Target, a helix-turn-helix transcriptional regulator from Serratia: MVKRIIRKAELAKMLAISKSTIDNRKNMESEHYDPTFPLPFPLGPNPNGSKGWDLEEINSWIDGRKKQRDGAVKCDQQDH

Starting design, a 78-residue minibinder: MSEEERVEEAIRKLPIARAFRNTFRTVRELGVSYEEAIRIFLEALEEYEKRGDEKAAREEFKAAMLRIREMIQAKLAQ

Structure prediction before any mutation:
Amino acid sequence: MVKRIIRKAELAKMLAISKSTIDNRKNMESEHYDPTFPLPFPLGPNPNGSKGWDLEEINSWIDGRKKQRDGAVKCDQQDH
Amino acid sequence: MSEEERVEEAIRKLPIARAFRNTFRTVRELGVSYEEAIRIFLEALEEYEKRGDEKAAREEFKAAMLRIREMIQAKLAQ
Repeated sequence: MVKRIIRKAELAKMLAISKSTIDNRKNMESEHYDPTFPLPFPLGPNPNGSKGWDLEEINSWIDGRKKQRDGAVKCDQQDH
Repeated sequence: MSEEERVEEAIRKLPIARAFRNTFRTVRELGVSYEEAIRIFLEALEEYEKRGDEKAAREEFKAAMLRIREMIQAKLAQ
């Protein structure tokens, strides 16, 4: 299986969110930081250089969002 | 003052701690050990208060965030 790396612009398109939303979700110093969101990694030898995400980690994050949705629906049904 | 109140006050007063607001909300929503997350945060706050150095504080809080993130990621993997 070939590992896929996804860049910010395509990730924004894939998740239907803005690039600035991605920046806020990944930034541990932002009040909008999301500890469930996958962390990017540098693609070259410079740690401050271009970064990307592991597509499998993004897919797992999406699955987690679906799991939370399914848990919320189950909880709502129990309240009936 | 309770440990929860100490956390809330620090998040309100210290910009560097403000990033933990969503993290503690996530801890509660997922049923991760809230008490352990509080302990990790307060350890970092105490080191910040002891040293009084903003660079060291940034490193301590980043380390605390990573530890709490690991607890969250472990829960999500279940």

The site is a stretch of target loops between Met28 and Leu39, faced by the binder's helices 2 and 4. All structures and outcomes here are computed predictions, not measurements. Every swap is in the binder, and each mutant is built on and compared with the working design, the best so far.

## Mutant 1

Q: Does Ala19Met+Lys62Glu strengthen binding?

A: No, predicted binding gets far weaker, and no reliable pose emerges. Ala19 rests against target Glu29, which Lys62 grazes. Methionine may crowd that spot, and the new glutamate may repel the target's.

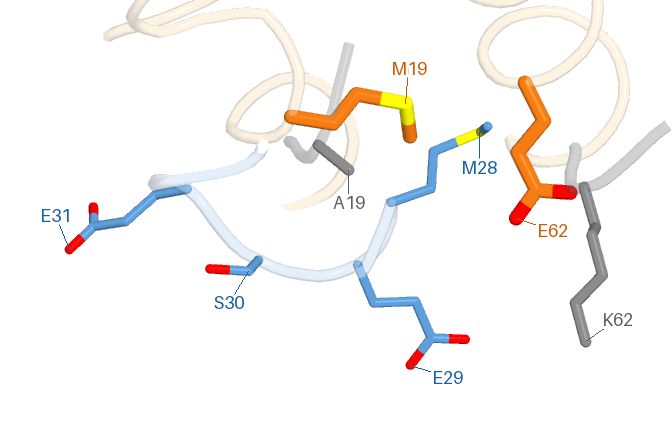
Ala19Met+Lys62Glu near target Met28 to Glu31, with old side chains gray, new ones orange and target residues blue. Each close-up shows one of several predicted models, with close polar atoms joined by dashes; only those that persist from model to model count as bonds in the text.

## Mutant 2

Q: Would Ile16His+Met65Asn tighten or loosen the grip?

A: Tighten it, in the prediction. Ile16 has no steady contact, whereas histidine brushes target Glu29. Met65 lies against target Met28 and Tyr33; asparagine keeps Tyr33 and hydrogen-bonds to Met28's backbone, a plausible use for an amide beside a loop. Binder Ala19 also reaches both residues, while Thr23 leaves target Pro35. This becomes the working design.

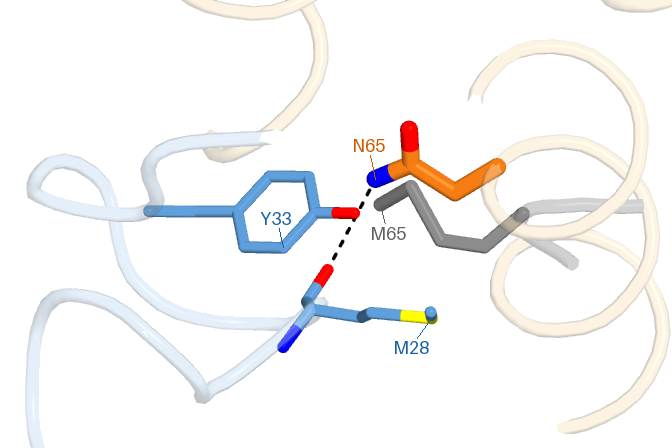
Met65Asn beside target Met28 and Tyr33.

## Mutant 3

Q: How does Ala19Leu+Arg69Asn bind compared with the working design?

A: Far more weakly, by prediction, with no dependable pose. Ala19 nestles against target Met28, Glu29 and Tyr33, where leucine may not fit. Arg69 hydrogen-bonds to target Phe37's backbone and lies along Leu39, a reach asparagine probably lacks.

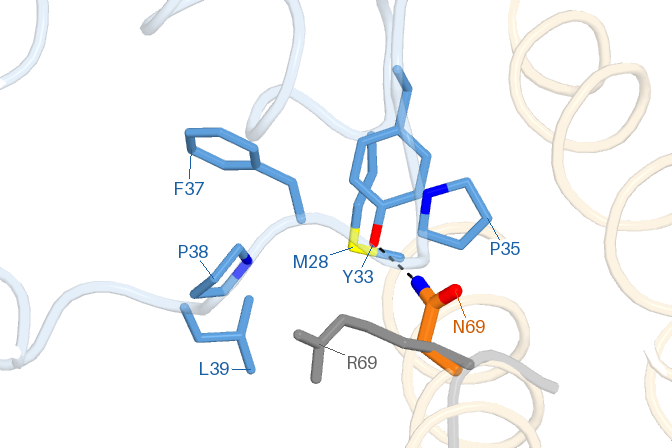
Arg69Asn near target Phe37 and Leu39.

## Mutant 4

Q: Does Ala19Glu+Glu29Leu+Arg69Tyr disrupt association?

A: Yes, modelled association is severely disrupted, and the pose is uncertain. Position 19 brings a negative charge beside target Glu29, and tyrosine is unlikely to reproduce Arg69's backbone bond. The binder's own Glu29 only skims target Gln68 and Cys75 beforehand.

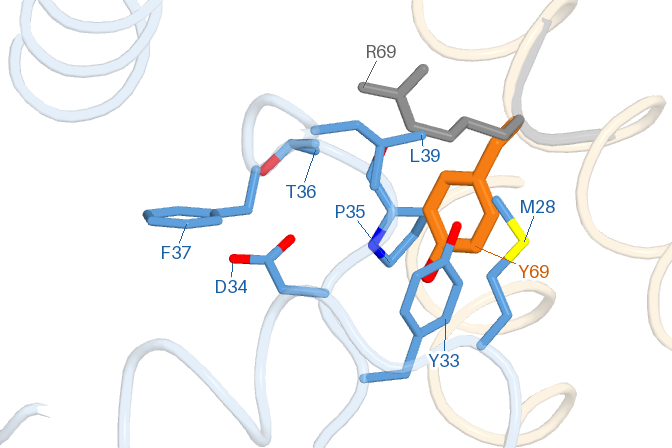
Arg69Tyr, overlaid on the earlier pose, near target Pro35, Phe37 and Leu39.

## Mutant 5

Q: After Ala19Gly+Thr26Val, how well does the binder bind?

A: Better than before, as predicted. Glycine trades alanine's packing for light contact along target Met28 to Glu31 and Tyr33, perhaps letting the loop settle closer. Valine keeps threonine's contact with target Pro35 and adds Thr36. Binder His16 now leans on target Glu29, and Arg69 also bonds to target Pro35's backbone. Both swaps carry forward.

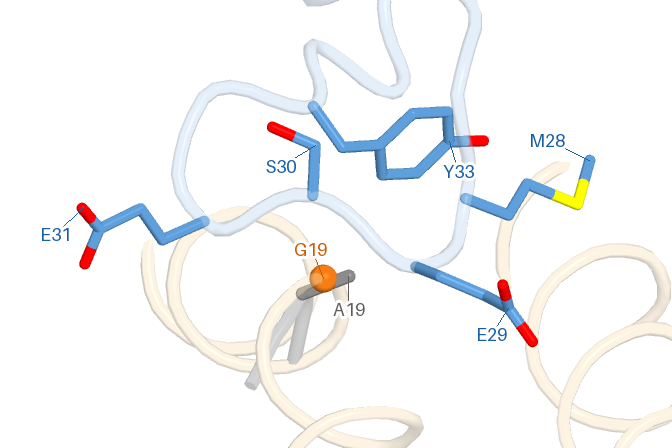
Ala19Gly facing target Met28 to Glu31 and Tyr33.

## Mutant 6

Q: Does Arg69Ile+Gln73Leu strengthen binding?

A: No, predicted binding falls sharply, leaving no trustworthy pose. Arg69 hydrogen-bonds to the backbone of target Pro35 and Phe37, and Gln73 to that of Pro35. Hydrocarbon side chains cannot make these bonds.

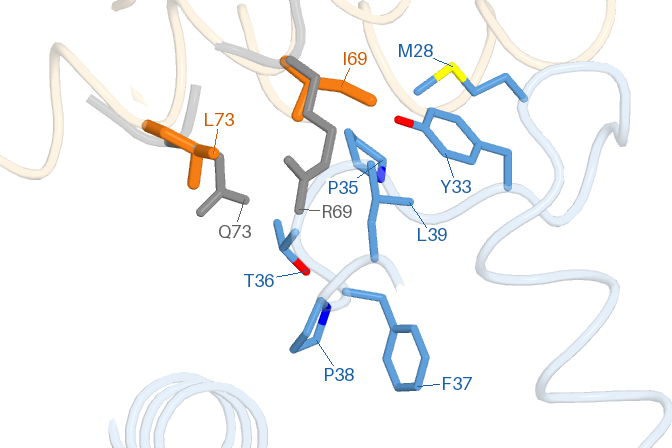
Arg69Ile+Gln73Leu, overlaid on the earlier pose, beside target Pro35 to Leu39.

## Mutant 7

Q: Would Gly19Ala+Asn65Met+Leu66Glu tighten or loosen the grip?

A: Loosen it greatly, the model predicts. Positions 19 and 65 revert to their starting residues, and both Asn65's bond to target Met28 and His16's packing on target Glu29 vanish. Glu66 still touches target Met28, but a charge probably suits that greasy neighbour less than leucine does.

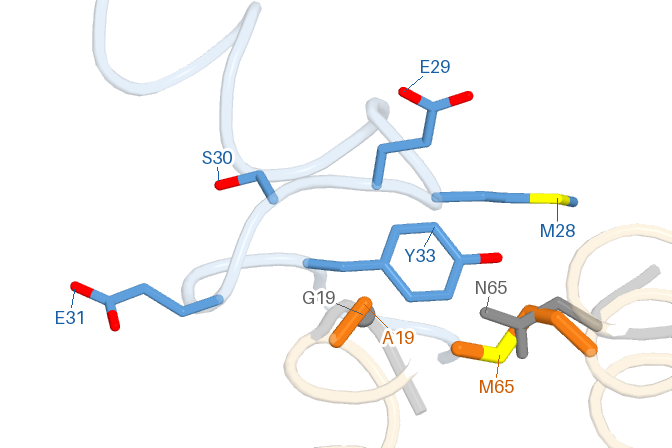
Gly19Ala+Asn65Met near target Met28, Glu29 and Tyr33.

## Mutant 8

Q: How does Asn22Leu+Gln73Ser compare with the working design?

A: It is predicted to bind far more weakly and finds no convincing pose. Asn22 hydrogen-bonds to the backbone of target Glu31 and Tyr33, which leucine cannot do. Serine is probably too short for Gln73's bond to target Pro35.

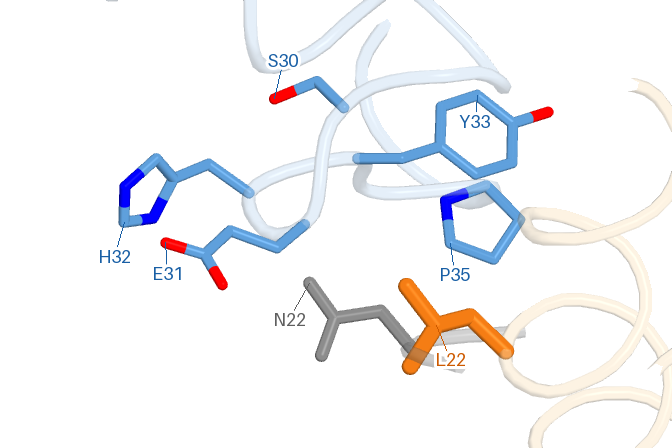
Asn22Leu beside target Glu31, His32 and Tyr33.

## Mutant 9

Q: Does Arg21Phe+Arg69Met disrupt association?

A: Yes, heavily in the prediction, with no settled pose. Phenylalanine cannot keep Arg21's salt bridge to target Glu31. Methionine offers much of Arg69's length but lacks the polar tip that holds the target backbone.

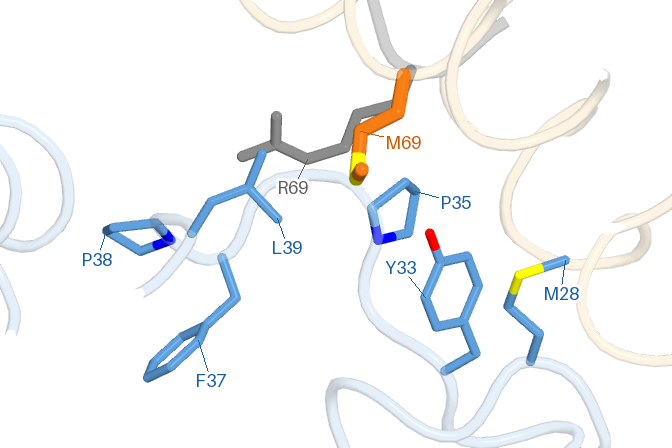
Arg69Met near target Pro35, Phe37 and Leu39.

## Mutant 10

Q: After Val32Leu+Asn65Ser+Leu66Met, how well does the binder bind?

A: Better, by prediction. Methionine keeps Leu66's contact with target Met28 and extends to Leu39, plausibly covering more hydrophobic surface. Ser65 stays against target Met28 without asparagine's hydrogen bond, and position 32 has no steady contact either way. Although binder Arg21 loses its salt bridge and Val26 leaves target Thr36, this becomes the working design.

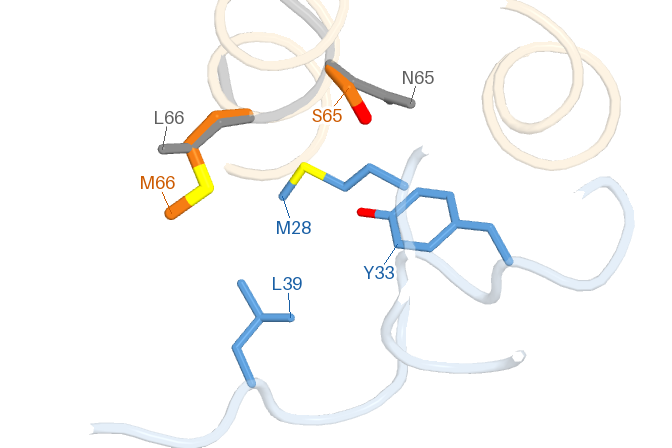
Leu66Met+Asn65Ser beside target Met28, Tyr33 and Leu39.

## Mutant 11

Q: Does Gly19Gln+Arg58Lys strengthen binding?

A: No, predicted binding gets much weaker. Unlike glycine, Gln19 presses on target Met28 and Tyr33 and bonds to Met28's backbone, but binder His16 and Ser65 lose packing, perhaps through crowding. Lysine barely reaches target Glu29, with which Arg58 forms a salt bridge.

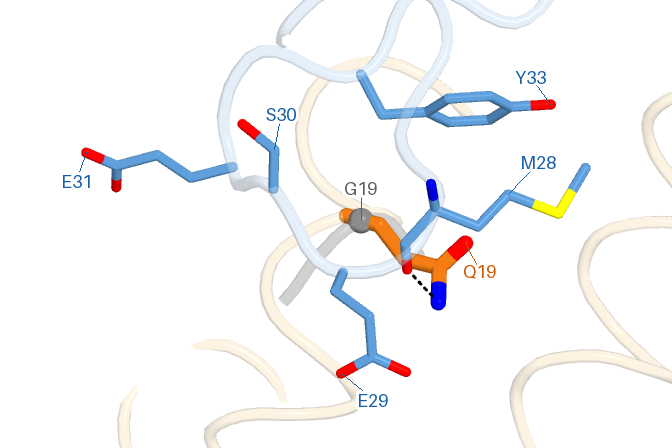
Gly19Gln facing target Met28, Glu29 and Tyr33.

## Mutant 12

Q: Would Arg25Glu+Ser65Phe tighten or loosen the grip?

A: Loosen it, in the model. Phe65 adds target Tyr33 to serine's Met28 contact, and binder Gly19 gains a backbone hydrogen bond to Met28. Position 25 has no steady contact before or after, so the contacts leave the loss unexplained.

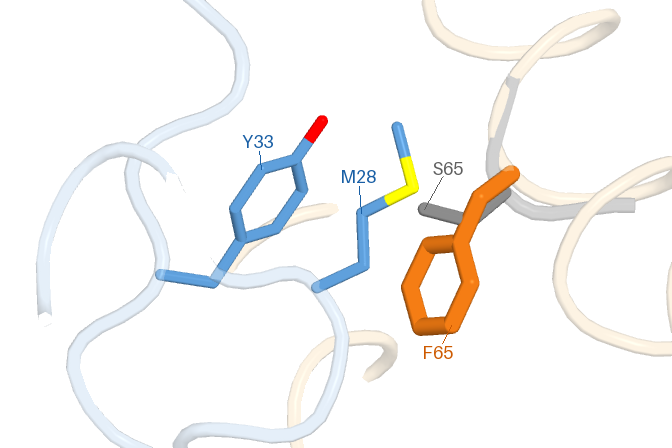
Ser65Phe beside target Met28 and Tyr33.

## Mutant 13

Q: How does Thr23Leu+Val26Phe compare with the working design?

A: Its predicted binding is much weaker. Leu23 packs against target Tyr33 and Pro35, which threonine only grazes, and Phe26 adds target Thr36 to valine's Pro35 contact. The added bulk may fit poorly, though the contacts do not show why.

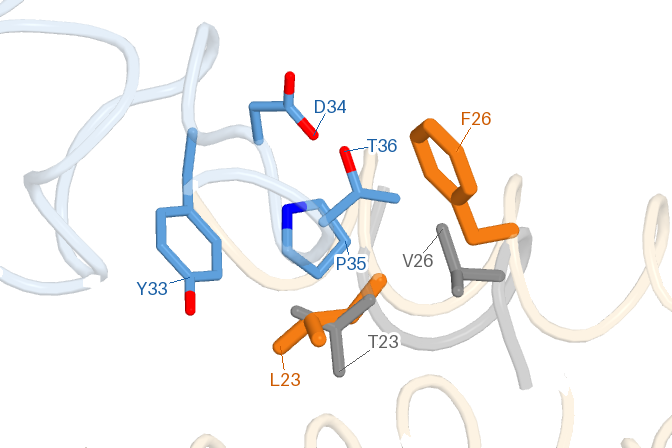
Val26Phe+Thr23Leu beside target Tyr33 to Thr36.

## Mutant 14

Q: Does Arg58Tyr+Leu76His disrupt association?

A: Yes, predicted association suffers greatly. Tyrosine still touches target Glu29 but has no charge for Arg58's salt bridge. His76 keeps leucine's contact with target Thr36, though its polar ring may suit the spot less.

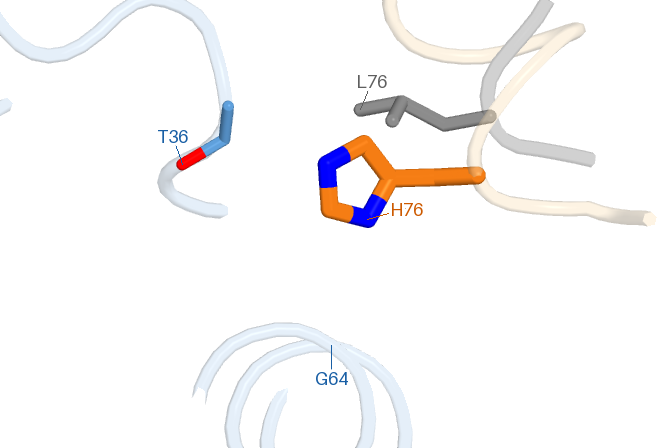
Leu76His near target Thr36 and Gly64.

## Mutant 15

Q: After Val26Thr+Ser65Gln, how well does the binder bind?

A: About as well as before, by prediction. Threonine, shaped like valine, keeps target Pro35. Gln65 retains serine's packing on target Met28, bonds to its backbone and reaches Tyr33, with no net benefit. The working design stays.

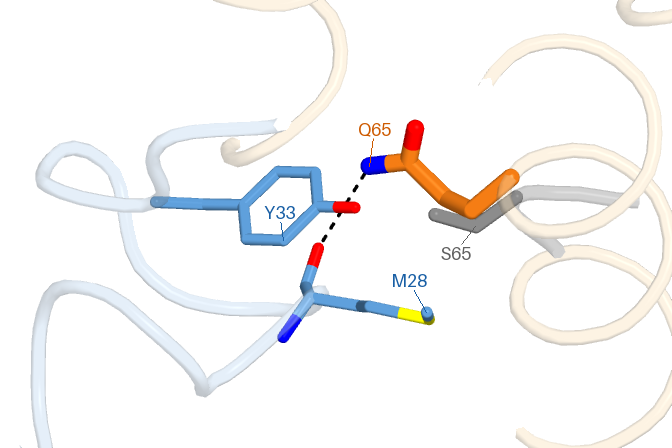
Ser65Gln beside target Met28 and Tyr33.

## Mutant 16

Q: Does His16Phe+Val26Ile+Arg69Gln strengthen binding?

A: No, modelled binding gets far weaker. Phe16 touches target Glu29 but loses histidine's hydrogen bond to it. Gln69 stays on target Leu39 but bonds to Tyr33 instead of Phe37's backbone, while binder Met66 leaves Leu39. These losses may outweigh Ile26's added contact with target Thr36.

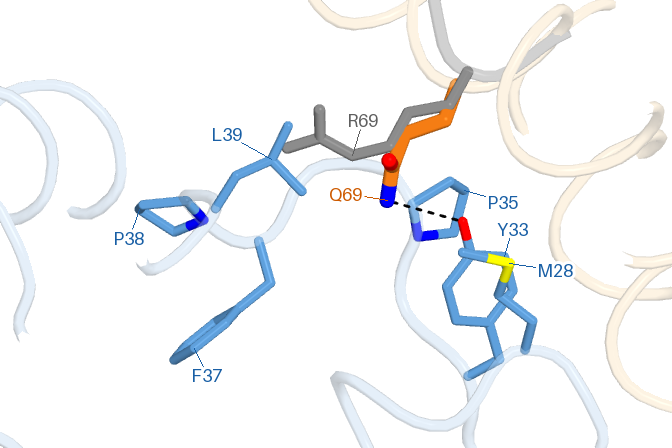
Arg69Gln near target Tyr33, Phe37 and Leu39.

## Mutant 17

Q: Would Glu29Lys+Gln73Asn tighten or loosen the grip?

A: Neither, the prediction suggests. Binder position 29 goes from no steady contact to brushing target Gln68. The shorter Asn73 loses glutamine's bond to target Pro35, while binder Arg69 gains one to target Tyr33, possibly compensating. Neither swap is kept.

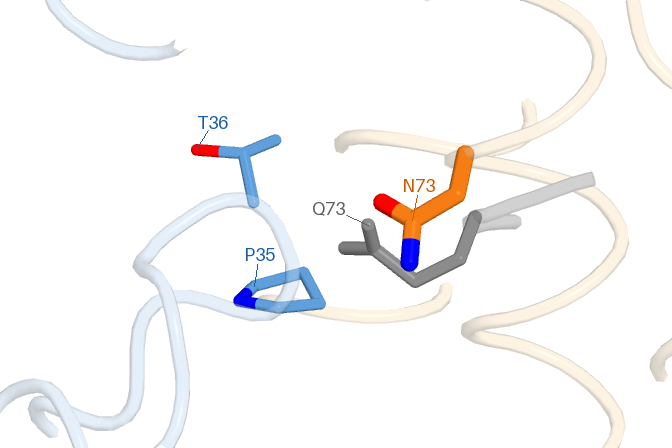
Gln73Asn near target Pro35 and Thr36.

## Mutant 18

Q: How does Arg58Gly+Gln73Arg compare with the working design?

A: It is predicted to bind more weakly. Glycine gives up Arg58's packing and salt bridge with target Glu29, a likely cost, and binder Arg18 leaves target Glu31. Position 73 shifts its backbone bond from target Pro35 to Thr36.

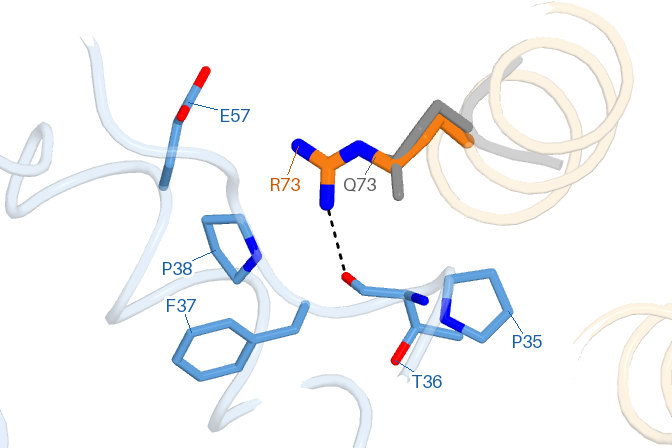
Gln73Arg near target Pro35, Thr36 and Glu57.

## What the target wants

The best design is mutant 10, which carries Ile16His+Ala19Gly+Thr26Val+Val32Leu+Met65Ser+Leu66Met and is predicted to bind far better than the start, with a confident interface.

Final design: MSEEERVEEAIRKLPHARGFRNTFRVVRELGLSYEEAIRIFLEALEEYEKRGDEKAAREEFKAASMRIREMIQAKLAQ

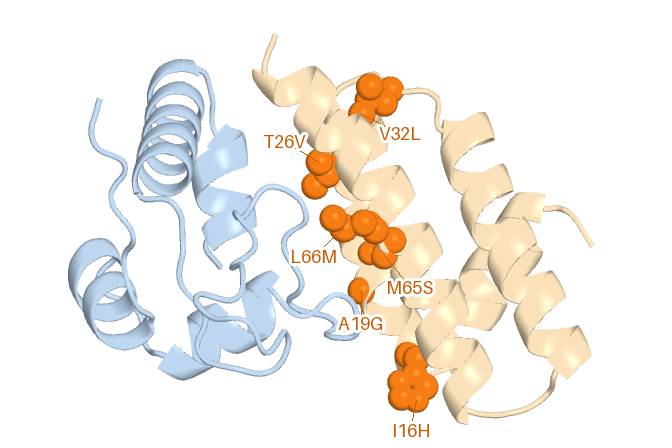
The final complex, with the target pale blue, the binder pale orange and side chains that differ from the start as orange spheres.

Swaps always came in groups, so each position's role is inferred. The predictions favor polar side chains that hold the loop's backbone: binder Asn22 for target Glu31 and Tyr33, and Arg69 for target Phe37. Binder Gln73's bond to target Pro35 appears more dispensable. For target Glu29, they favor a salt bridge from binder Arg58 and a hydrogen bond from His16.

They also favor glycine at binder position 19, valine or threonine at 26, and a polar serine, asparagine or glutamine at 65. Nonpolar packing completes the interface, with binder Met66 on target Met28 and Leu39, Ile72 on Pro35 and Leu76 on Thr36.

Avoid replacing binder Asn22, Arg58 or Arg69, adding bulk at 19, 23 or 26, or placing acids at 19, 62 or 66. Every mutant that did so fared worse in the predictions, even when it gained contacts.